Designing a minibinder for a Halarchaeum heavy-metal-associated domain

The target is a heavy-metal-associated domain-containing protein from Halarchaeum, and the sequence used here may be one domain of it. Its site is mostly helical and mixes charged side chains with nonpolar ones.

Target sequence: MSYTSSRDDAAYERFELSVAGLEAAEESRVAQRVERAPGVREVRPDAAAGVVTLVAEGEVAVGDAEWILETAGYPVE

Starting minibinder, 74 residues: SLENDIVGYPRFFEDENGEHYARLRVYREYEDGEDELLAFVLLPIEKVNSVEEYKEVRKELFELFLEIKEEVLQ

Modelled complex:
Amino acid sequence: MSYTSSRDDAAYERFELSVAGLEAAEESRVAQRVERAPGVREVRPDAAAGVVTLVAEGEVAVGDAEWILETAGYPVE
Amino acid sequence: SLENDIVGYPRFFEDENGEHYARLRVYREYEDGEDELLAFVLLPIEKVNSVEEYKEVRKELFELFLEIKEEVLQ
Repeated sequence: MSYTSSRDDAAYERFELSVAGLEAAEESRVAQRVERAPGVREVRPDAAAGVVTLVAEGEVAVGDAEWILETAGYPVE
Repeated sequence: SLENDIVGYPRFFEDENGEHYARLRVYREYEDGEDELLAFVLLPIEKVNSVEEYKEVRKELFELFLEIKEEVLQ
């Protein structure tokens, strides 16, 4: 069942962020923190690749995710 | 042992009256407990029309976050 608010699938895009310092043991907690950003739906951290993949409403939501990553100690490259 | 993770969460929004805000919530987060809200900042802003303008506001919020974190850790 699709959700028909401002967060439906037609409004979301996939983004990939290169991050520094992410360890595999931290992936779950990082995802929990980034998912709190408004307009972010899905977060898939991959420490081995040094990336965090997002499904988000657009570049503003991505900017909020980047801000959270920076404050949590993971600079976005 | 205790874990004292201090994390900030920004949000940009327009209220029902058309006023624009940048909001910052700062928490002390615990692995197995309720997170503690340490600070709440609501900053009135002008309408933001570009990603670059959001970046400027985010930079201001980040500096405020660092000040709050420093005060809490004293």

All structures and changes in binding described here are computer predictions, not laboratory measurements. Each mutant is made from, and compared with, the best design so far, called the parent sequence.

1. Problem: Binder helix residues Phe62 and Phe65 rest on target Trp67 and Thr71, and Phe62 also meets target Glu70. What follows from Phe62 to Ser with Phe65 to Ser? Solution: Predicted affinity falls, and the parent sequence stays. No reliable complex emerges, probably because small, polar serines cannot cover the tryptophan as the rings do.

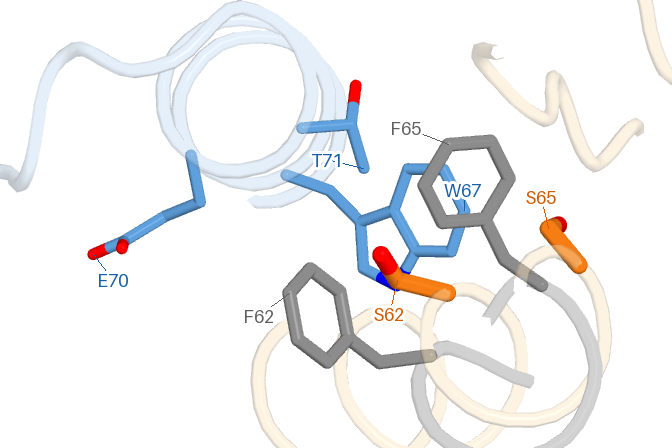
Phe62 to Ser and Phe65 to Ser on the parent's pose, with old side chains gray, new ones orange, and target Trp67, Glu70 and Thr71 blue. These views use one predicted model apiece and draw its polar contacts as dashes; the text follows the consensus of the predictions, so the two can differ.

2. Problem: What if the only substitution is Phe62 to Tyr, on the binder ring touching target Trp67, Glu70 and Thr71? Solution: Predicted binding is essentially unchanged, so Phe62 remains. Tyrosine loses touch with target Glu70 but still covers Trp67 and Thr71, suggesting that either ring serves.

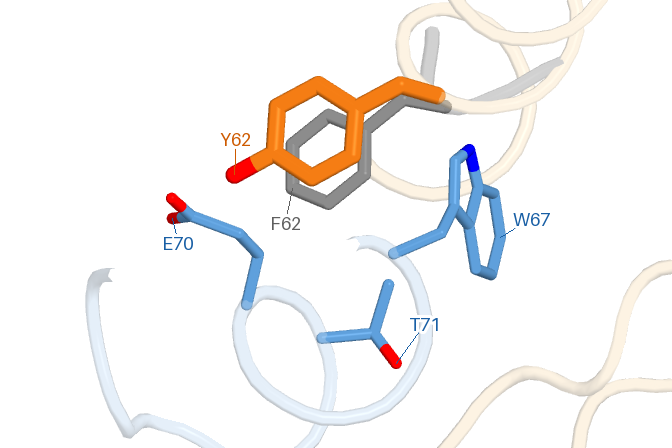
Phe62 to Tyr beside target Trp67, Glu70 and Thr71.

3. Problem: Tyr9, in the binder's first strand, lies against target Arg33, Arg36 and Ile68, while binder helix residue Tyr54 meets target Val60. How do Tyr9 to Asp and Tyr54 to Leu fare? Solution: The mutant scores below the parent sequence and is dropped. Its placement is uncertain. Aspartate may complement arginine's charge yet lack the ring's packing surface, though the leucine could also contribute.

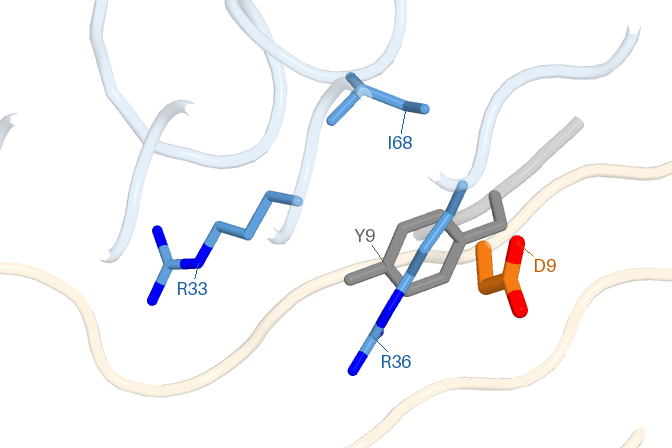
Tyr9 to Asp with target Arg33, Arg36 and Ile68.

4. Problem: Binder loop residue Glu31 grazes target Arg29, and binder helix residue Leu66 has no lasting target contact. What do Glu31 to Asp and Leu66 to Glu do? Solution: The modelled interaction stays about level, and neither is kept. Neither new residue holds a target contact, so both positions seem peripheral.

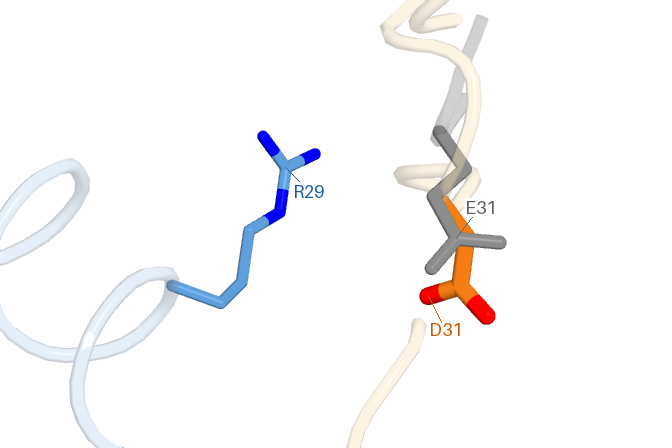
Glu31 to Asp near target Arg29.

5. Problem: Binder loop residue Asp5 forms a salt bridge with target Arg33. What happens when Asp5 to Asn joins Tyr9 to Asp, facing target Arg33, Arg36 and Ile68, and Glu31 to Asp, near target Arg29? Solution: Predicted binding is reduced, and the parent sequence stands. The binder finds no dependable position. Since Asp31 was tolerated earlier, the lost charge at 5 or ring at 9 is the likelier cause.

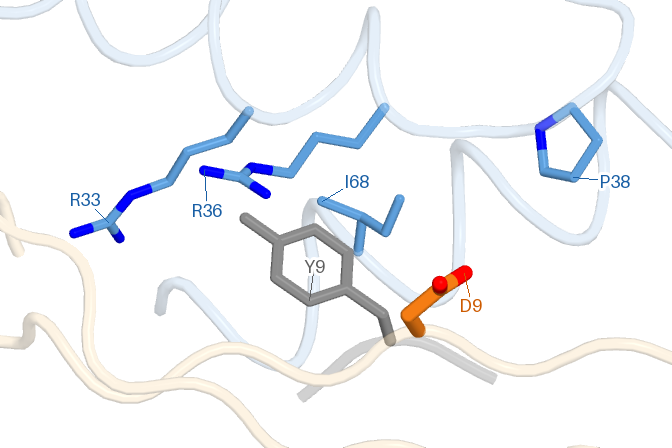
Tyr9 to Asp among target Arg33, Arg36, Pro38 and Ile68.

6. Problem: Val7, in the binder's first strand, presses against target Arg33. What is the effect of Val7 to Asp? Solution: This substitution is expected to hurt and is discarded. No convincing complex forms despite the complementary charge. Arginine also has a hydrocarbon stem, which valine may suit better, and aspartate is generally less comfortable in strands.

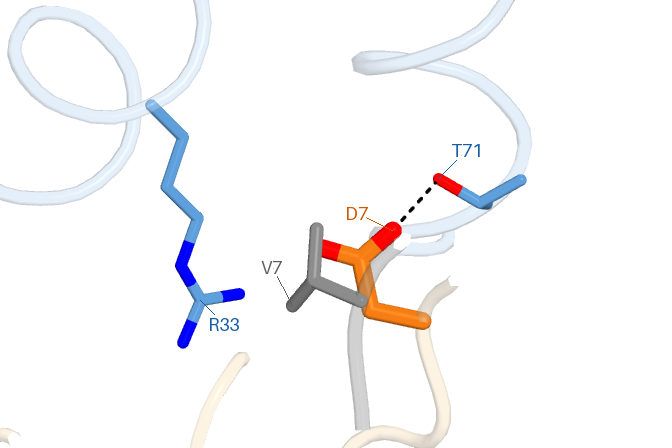
Val7 to Asp beside target Arg33 and Thr71.

7. Problem: Binder loop residue Glu29 pairs with target Arg33 and Arg36. In the binder helix, Arg58 bridges to target Asp64 and contacts Val60, Gly63 and Trp67, while binder Leu61 touches that same tryptophan. What comes of Glu29 to Arg, Arg58 to Ile and Leu61 to Ala? Solution: The modelled interaction gets weaker, so none is retained. The docking becomes uncertain. Charge repulsion, lost salt bridges and thinner packing are all plausible causes.

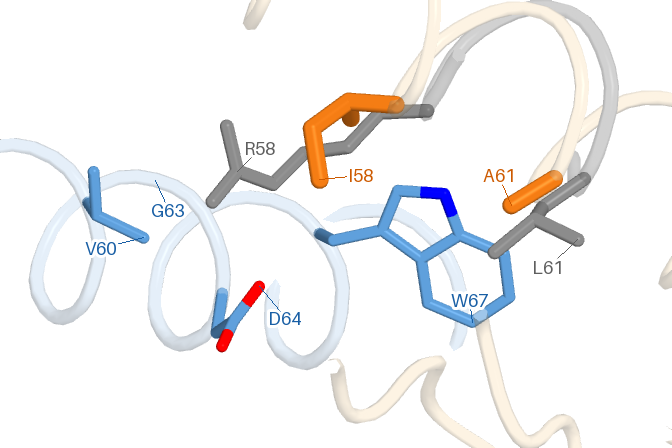
Arg58 to Ile and Leu61 to Ala on the parent's pose, with target Val60, Gly63, Asp64 and Trp67.

8. Problem: Binder Asp5 pairs with target Arg33, and Leu24, in the binder's second strand, leans on target Trp67. How do Asp5 to Ala and Leu24 to Tyr perform? Solution: Predicted affinity falls, leaving the parent sequence in place. Without a trustworthy complex, the missing charge cannot be separated from possible crowding by tyrosine.

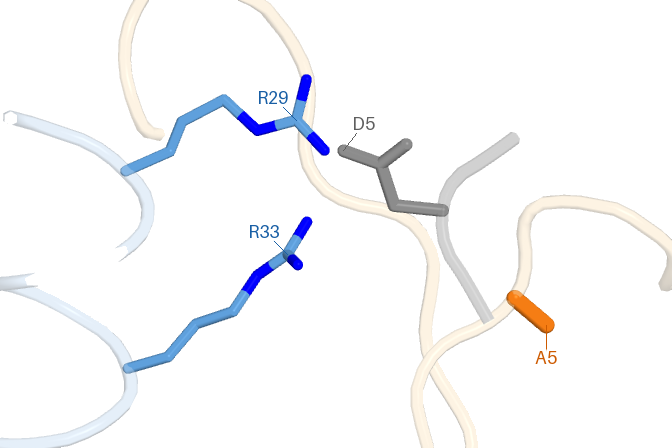
Asp5 to Ala with target Arg29 and Arg33.

9. Problem: Binder Tyr9 contacts target Arg33, Arg36 and Ile68, and binder Phe62 contacts target Trp67, Glu70 and Thr71. What about Tyr9 to Asp with Phe62 to Tyr? Solution: The pair scores below the parent sequence and is set aside. Its binding geometry is unresolved. Because Tyr62 alone was neutral, Asp9 is probably responsible.

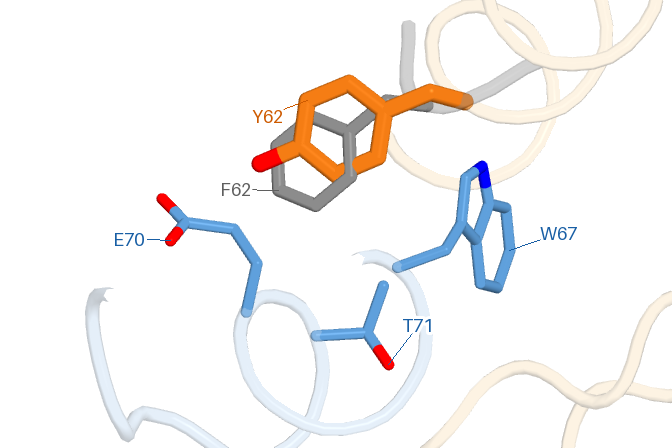
Phe62 to Tyr against target Trp67, Glu70 and Thr71.

10. Problem: Binder loop residue Asn4 has no stable target partner. On the binder's strands, Pro10 touches target Trp67 and Ile68, and Tyr27 brushes target Arg36. What results from Asn4 to Arg, Pro10 to Val and Tyr27 to Glu? Solution: Predicted affinity rises sharply, and this mutant becomes the parent sequence. Arg4 forms a salt bridge with target Glu26, hydrogen bonds to the backbone of target Gly21 and Gly73, makes a backbone hydrogen bond with target Arg33 and lies against target Tyr74. Val10 stays on target Trp67, Glu27 pairs with target Arg36, and binder Glu29 gains a bridge to target Arg29. The new polar contacts plausibly outweigh binder Arg25 approaching the like-charged target Arg36, but no single substitution can take the credit.

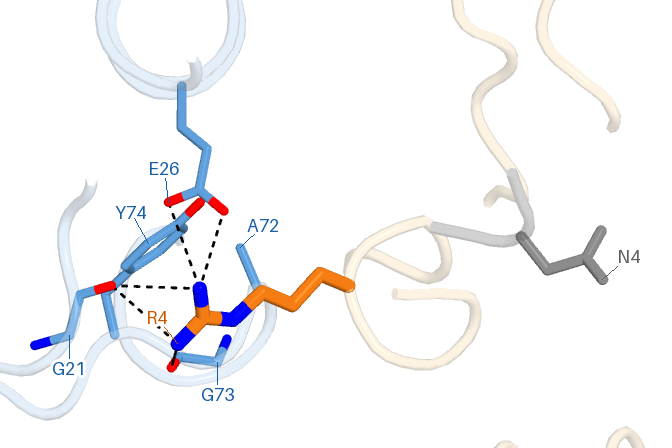
Asn4 to Arg, with the old binder laid onto the new pose, beside target Gly21, Glu26, Ala72, Gly73 and Tyr74.

11. Problem: Binder loop residue Asp35 pairs with target Arg29, binder Glu36 in the third strand lacks a steady partner, and binder Tyr54 touches target Val60. What do Asp35 to Glu, Glu36 to Ile and Tyr54 to His change? Solution: Predicted binding is about the same, and none is adopted. Glu35 switches to target Arg36, binder Asp5 and Glu29 gain contacts with target Arg29, Ile36 stays unengaged, and His54 still meets target Val60. These exchanges appear to balance.

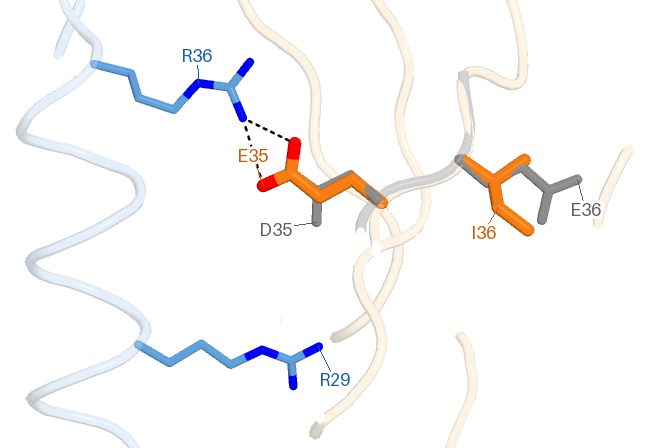
Binder Asp35 to Glu and Glu36 to Ile, with target Arg29 and Arg36.

12. Problem: Binder Arg4 engages target Gly21, Glu26, Arg33, Gly73 and Tyr74, while binder loop residue Tyr30 makes a backbone hydrogen bond with target Arg29. How do Arg4 to Tyr and Tyr30 to Arg fare? Solution: Together they are expected to hurt, so the parent sequence continues. Tyr4 disengages and Arg30 only skims target Arg29, although binder Asp5 gains a bridge there. Losing the Arg4 network is a likely cause, and added positive charge at 30 may contribute.

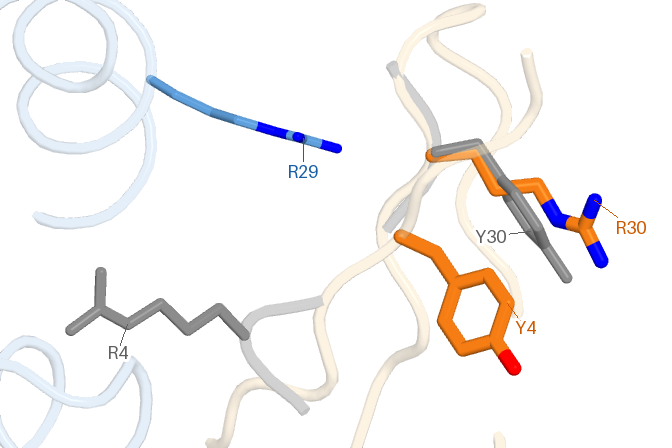
Arg4 to Tyr and Tyr30 to Arg, with the old binder laid onto the new pose and target Arg29 drawn.

13. Problem: In the binder's first strand, Gly8 makes a backbone hydrogen bond with target Thr71, and Val10 sits on target Trp67. What follows from Gly8 to Tyr and Val10 to Trp? Solution: The modelled interaction gets much weaker, and both are dropped. The binder cannot be placed reliably, perhaps because this closely fitted strand lacks room for large rings.

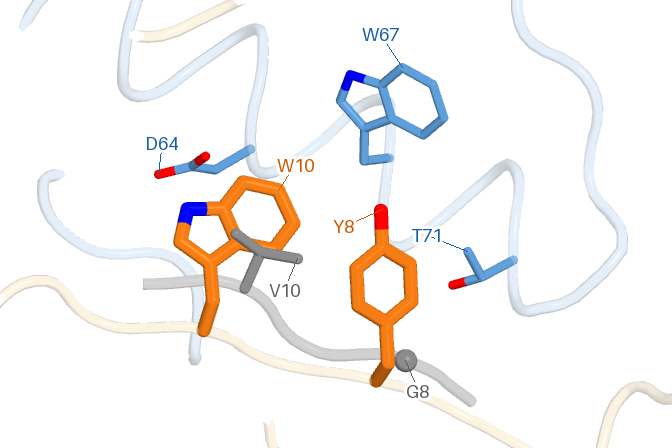
Gly8 to Tyr and Val10 to Trp near target Asp64, Trp67 and Thr71.

14. Problem: Binder Leu24 rests against target Trp67. What does Leu24 to Ala do alone? Solution: Predicted binding is improved, and Ala24 enters the parent sequence. Alanine hardly reaches the tryptophan, but binder Val10 now meets target Asp64. At target Arg29, binder Asp5 gains a salt bridge while binder Glu29 trades its bridge for a backbone hydrogen bond. A smaller side chain may let the surrounding interface settle.

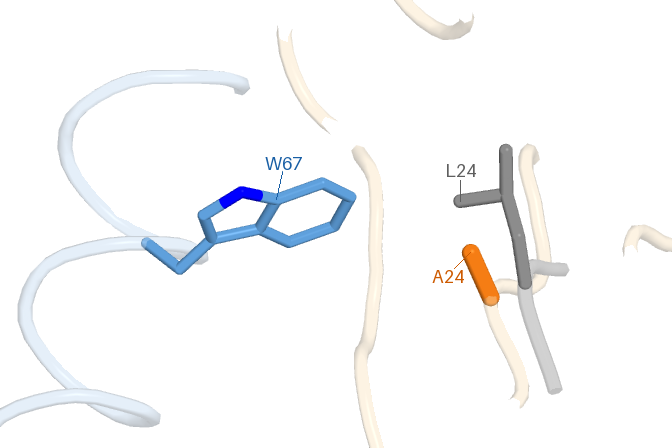
Leu24 to Ala beside target Trp67.

15. Problem: Binder Val10 touches target Asp64 and Trp67, and binder Glu27 pairs with target Arg36. What if Val10 to Pro and Glu27 to Tyr restore the starting residues? Solution: Predicted affinity falls steeply, so Val10 and Glu27 stay. No dependable complex remains even with Arg4 present. At least one of the two evidently matters, perhaps through valine's fit in a strand or glutamate's charge.

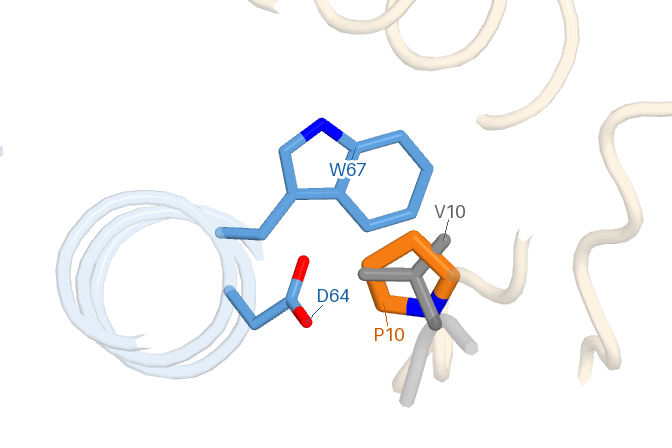
Val10 to Pro with target Asp64 and Trp67.

16. Problem: Binder Asp35 now makes only glancing contact with target Arg36. How does Asp35 to Glu fare by itself? Solution: It scores about level with the parent sequence and is not kept. The longer side chain forms a salt bridge with target Arg36, but such a pair on a loop may barely repay the cost of shedding water and losing mobility.

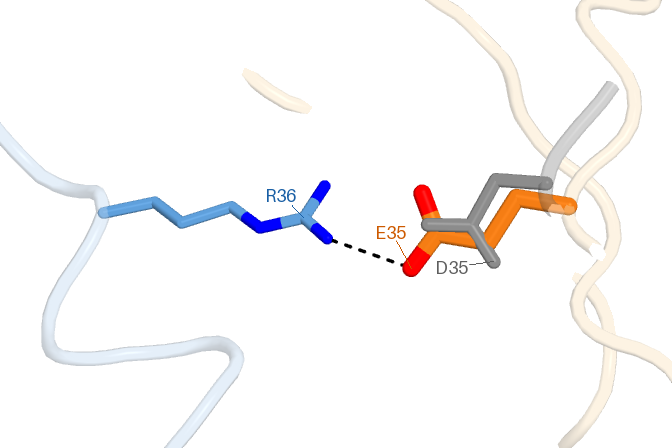
Asp35 to Glu near target Arg36.

17. Problem: Binder Arg4 contacts target Glu26, Arg33 and Tyr74, binder Gly8 bonds to target Thr71, and binder Ala24 grazes target Trp67. What comes of Arg4 to Val, Gly8 to Ser and Ala24 to Tyr? Solution: Predicted binding is greatly reduced, and the mutant is discarded. Val4 has no lasting partner, Ser8 contacts target Trp67 and Thr71, and Tyr24 meets target Trp67. Despite new polar contacts elsewhere, binder Val7, Tyr9 and Val10 lose packing against target Ala72, Arg33 and Asp64, respectively. The missing arginine and a displaced strand could both contribute.

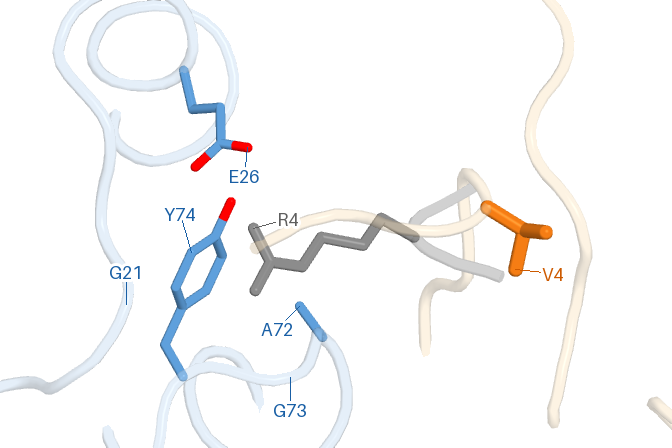
Arg4 to Val with target Gly21, Glu26, Ala72, Gly73 and Tyr74.

18. Problem: In the binder helix, Val51 touches target Glu59, while Arg58 pairs with target Asp64 and contacts target Gly63 and Trp67. What do Val51 to Arg and Arg58 to Tyr produce? Solution: The mutant scores far below the parent sequence, which stays. Arg51 bridges to target Glu66, and Tyr58 hydrogen bonds with target Gly63 and Asp64 while touching Trp67. These contacts do not readily explain so large a drop, though the lost salt bridge to target Asp64 is a candidate.

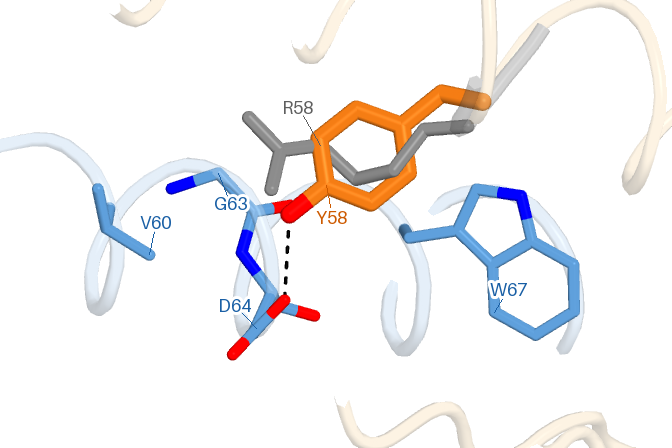
Arg58 to Tyr among target Val60, Gly63, Asp64 and Trp67.

19. Problem: Binder Glu29 pairs with target Arg33 and Arg36 and makes a backbone hydrogen bond with target Arg29. Binder loop residue Val48 has no regular target contact. What follows from Glu29 to Asp and Val48 to Pro? Solution: The modelled interaction gets stronger, and both are carried forward. Asp29 bridges to target Arg29 and Arg33 and nestles against the latter, while Pro48 remains unengaged. Binder Asp35 now pairs with target Arg36, and binder Phe12 meets target Asp64. The shorter acid may distribute the charge pairs better, or proline may stiffen its loop.

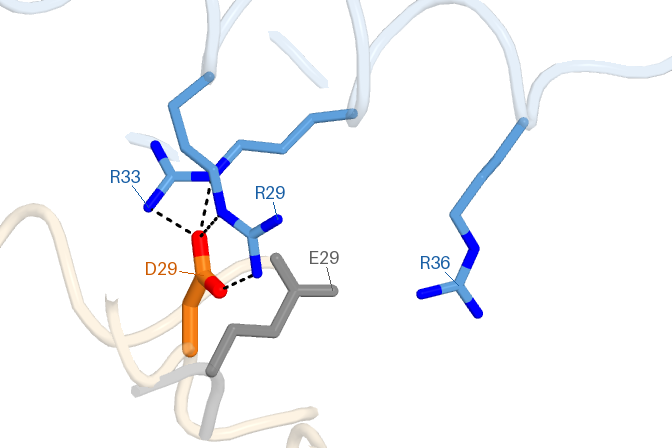
Binder Glu29 to Asp with target Arg29, Arg33 and Arg36.

The best design overall is mutant 19, with predicted binding far above the start. It carries Asn4 to Arg, Pro10 to Val, Leu24 to Ala, Tyr27 to Glu, Glu29 to Asp and Val48 to Pro.

Final sequence: SLERDIVGYVRFFEDENGEHYARARVERDYEDGEDELLAFVLLPIEKPNSVEEYKEVRKELFELFLEIKEEVLQ

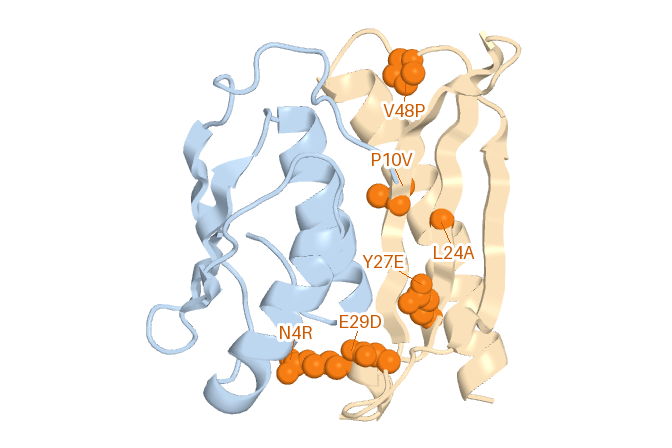
The final complex, with the target pale blue, the binder pale orange, and side chains that differ from the start as orange spheres.

The predictions favor a binder that surrounds target Trp67 with nonpolar side chains without crowding it. On the binder, that means Val10, Leu61, Phe65, either Phe or Tyr at 62, and a small alanine at 24. Binder Val7, Gly8 and Tyr9 fit the first strand against the target. Arginine is favored at binder position 58, facing target Asp64, and at position 4, reaching target Glu26 and nearby backbone. Acids at binder positions 27, 29 and 35 complement target Arg29, Arg33 and Arg36, although an extra salt bridge does not always raise predicted affinity.

The predictions disfavor aspartate at binder positions 7 and 9, even beside target arginines. They also argue against replacing Arg4 or Arg58, stripping the rings from 62 and 65, and placing bulky rings at 8, 10 or 24. Most of these preferences are inferred from combined substitutions, and the most direct evidence supports valine over aspartate at 7 and alanine over leucine at 24.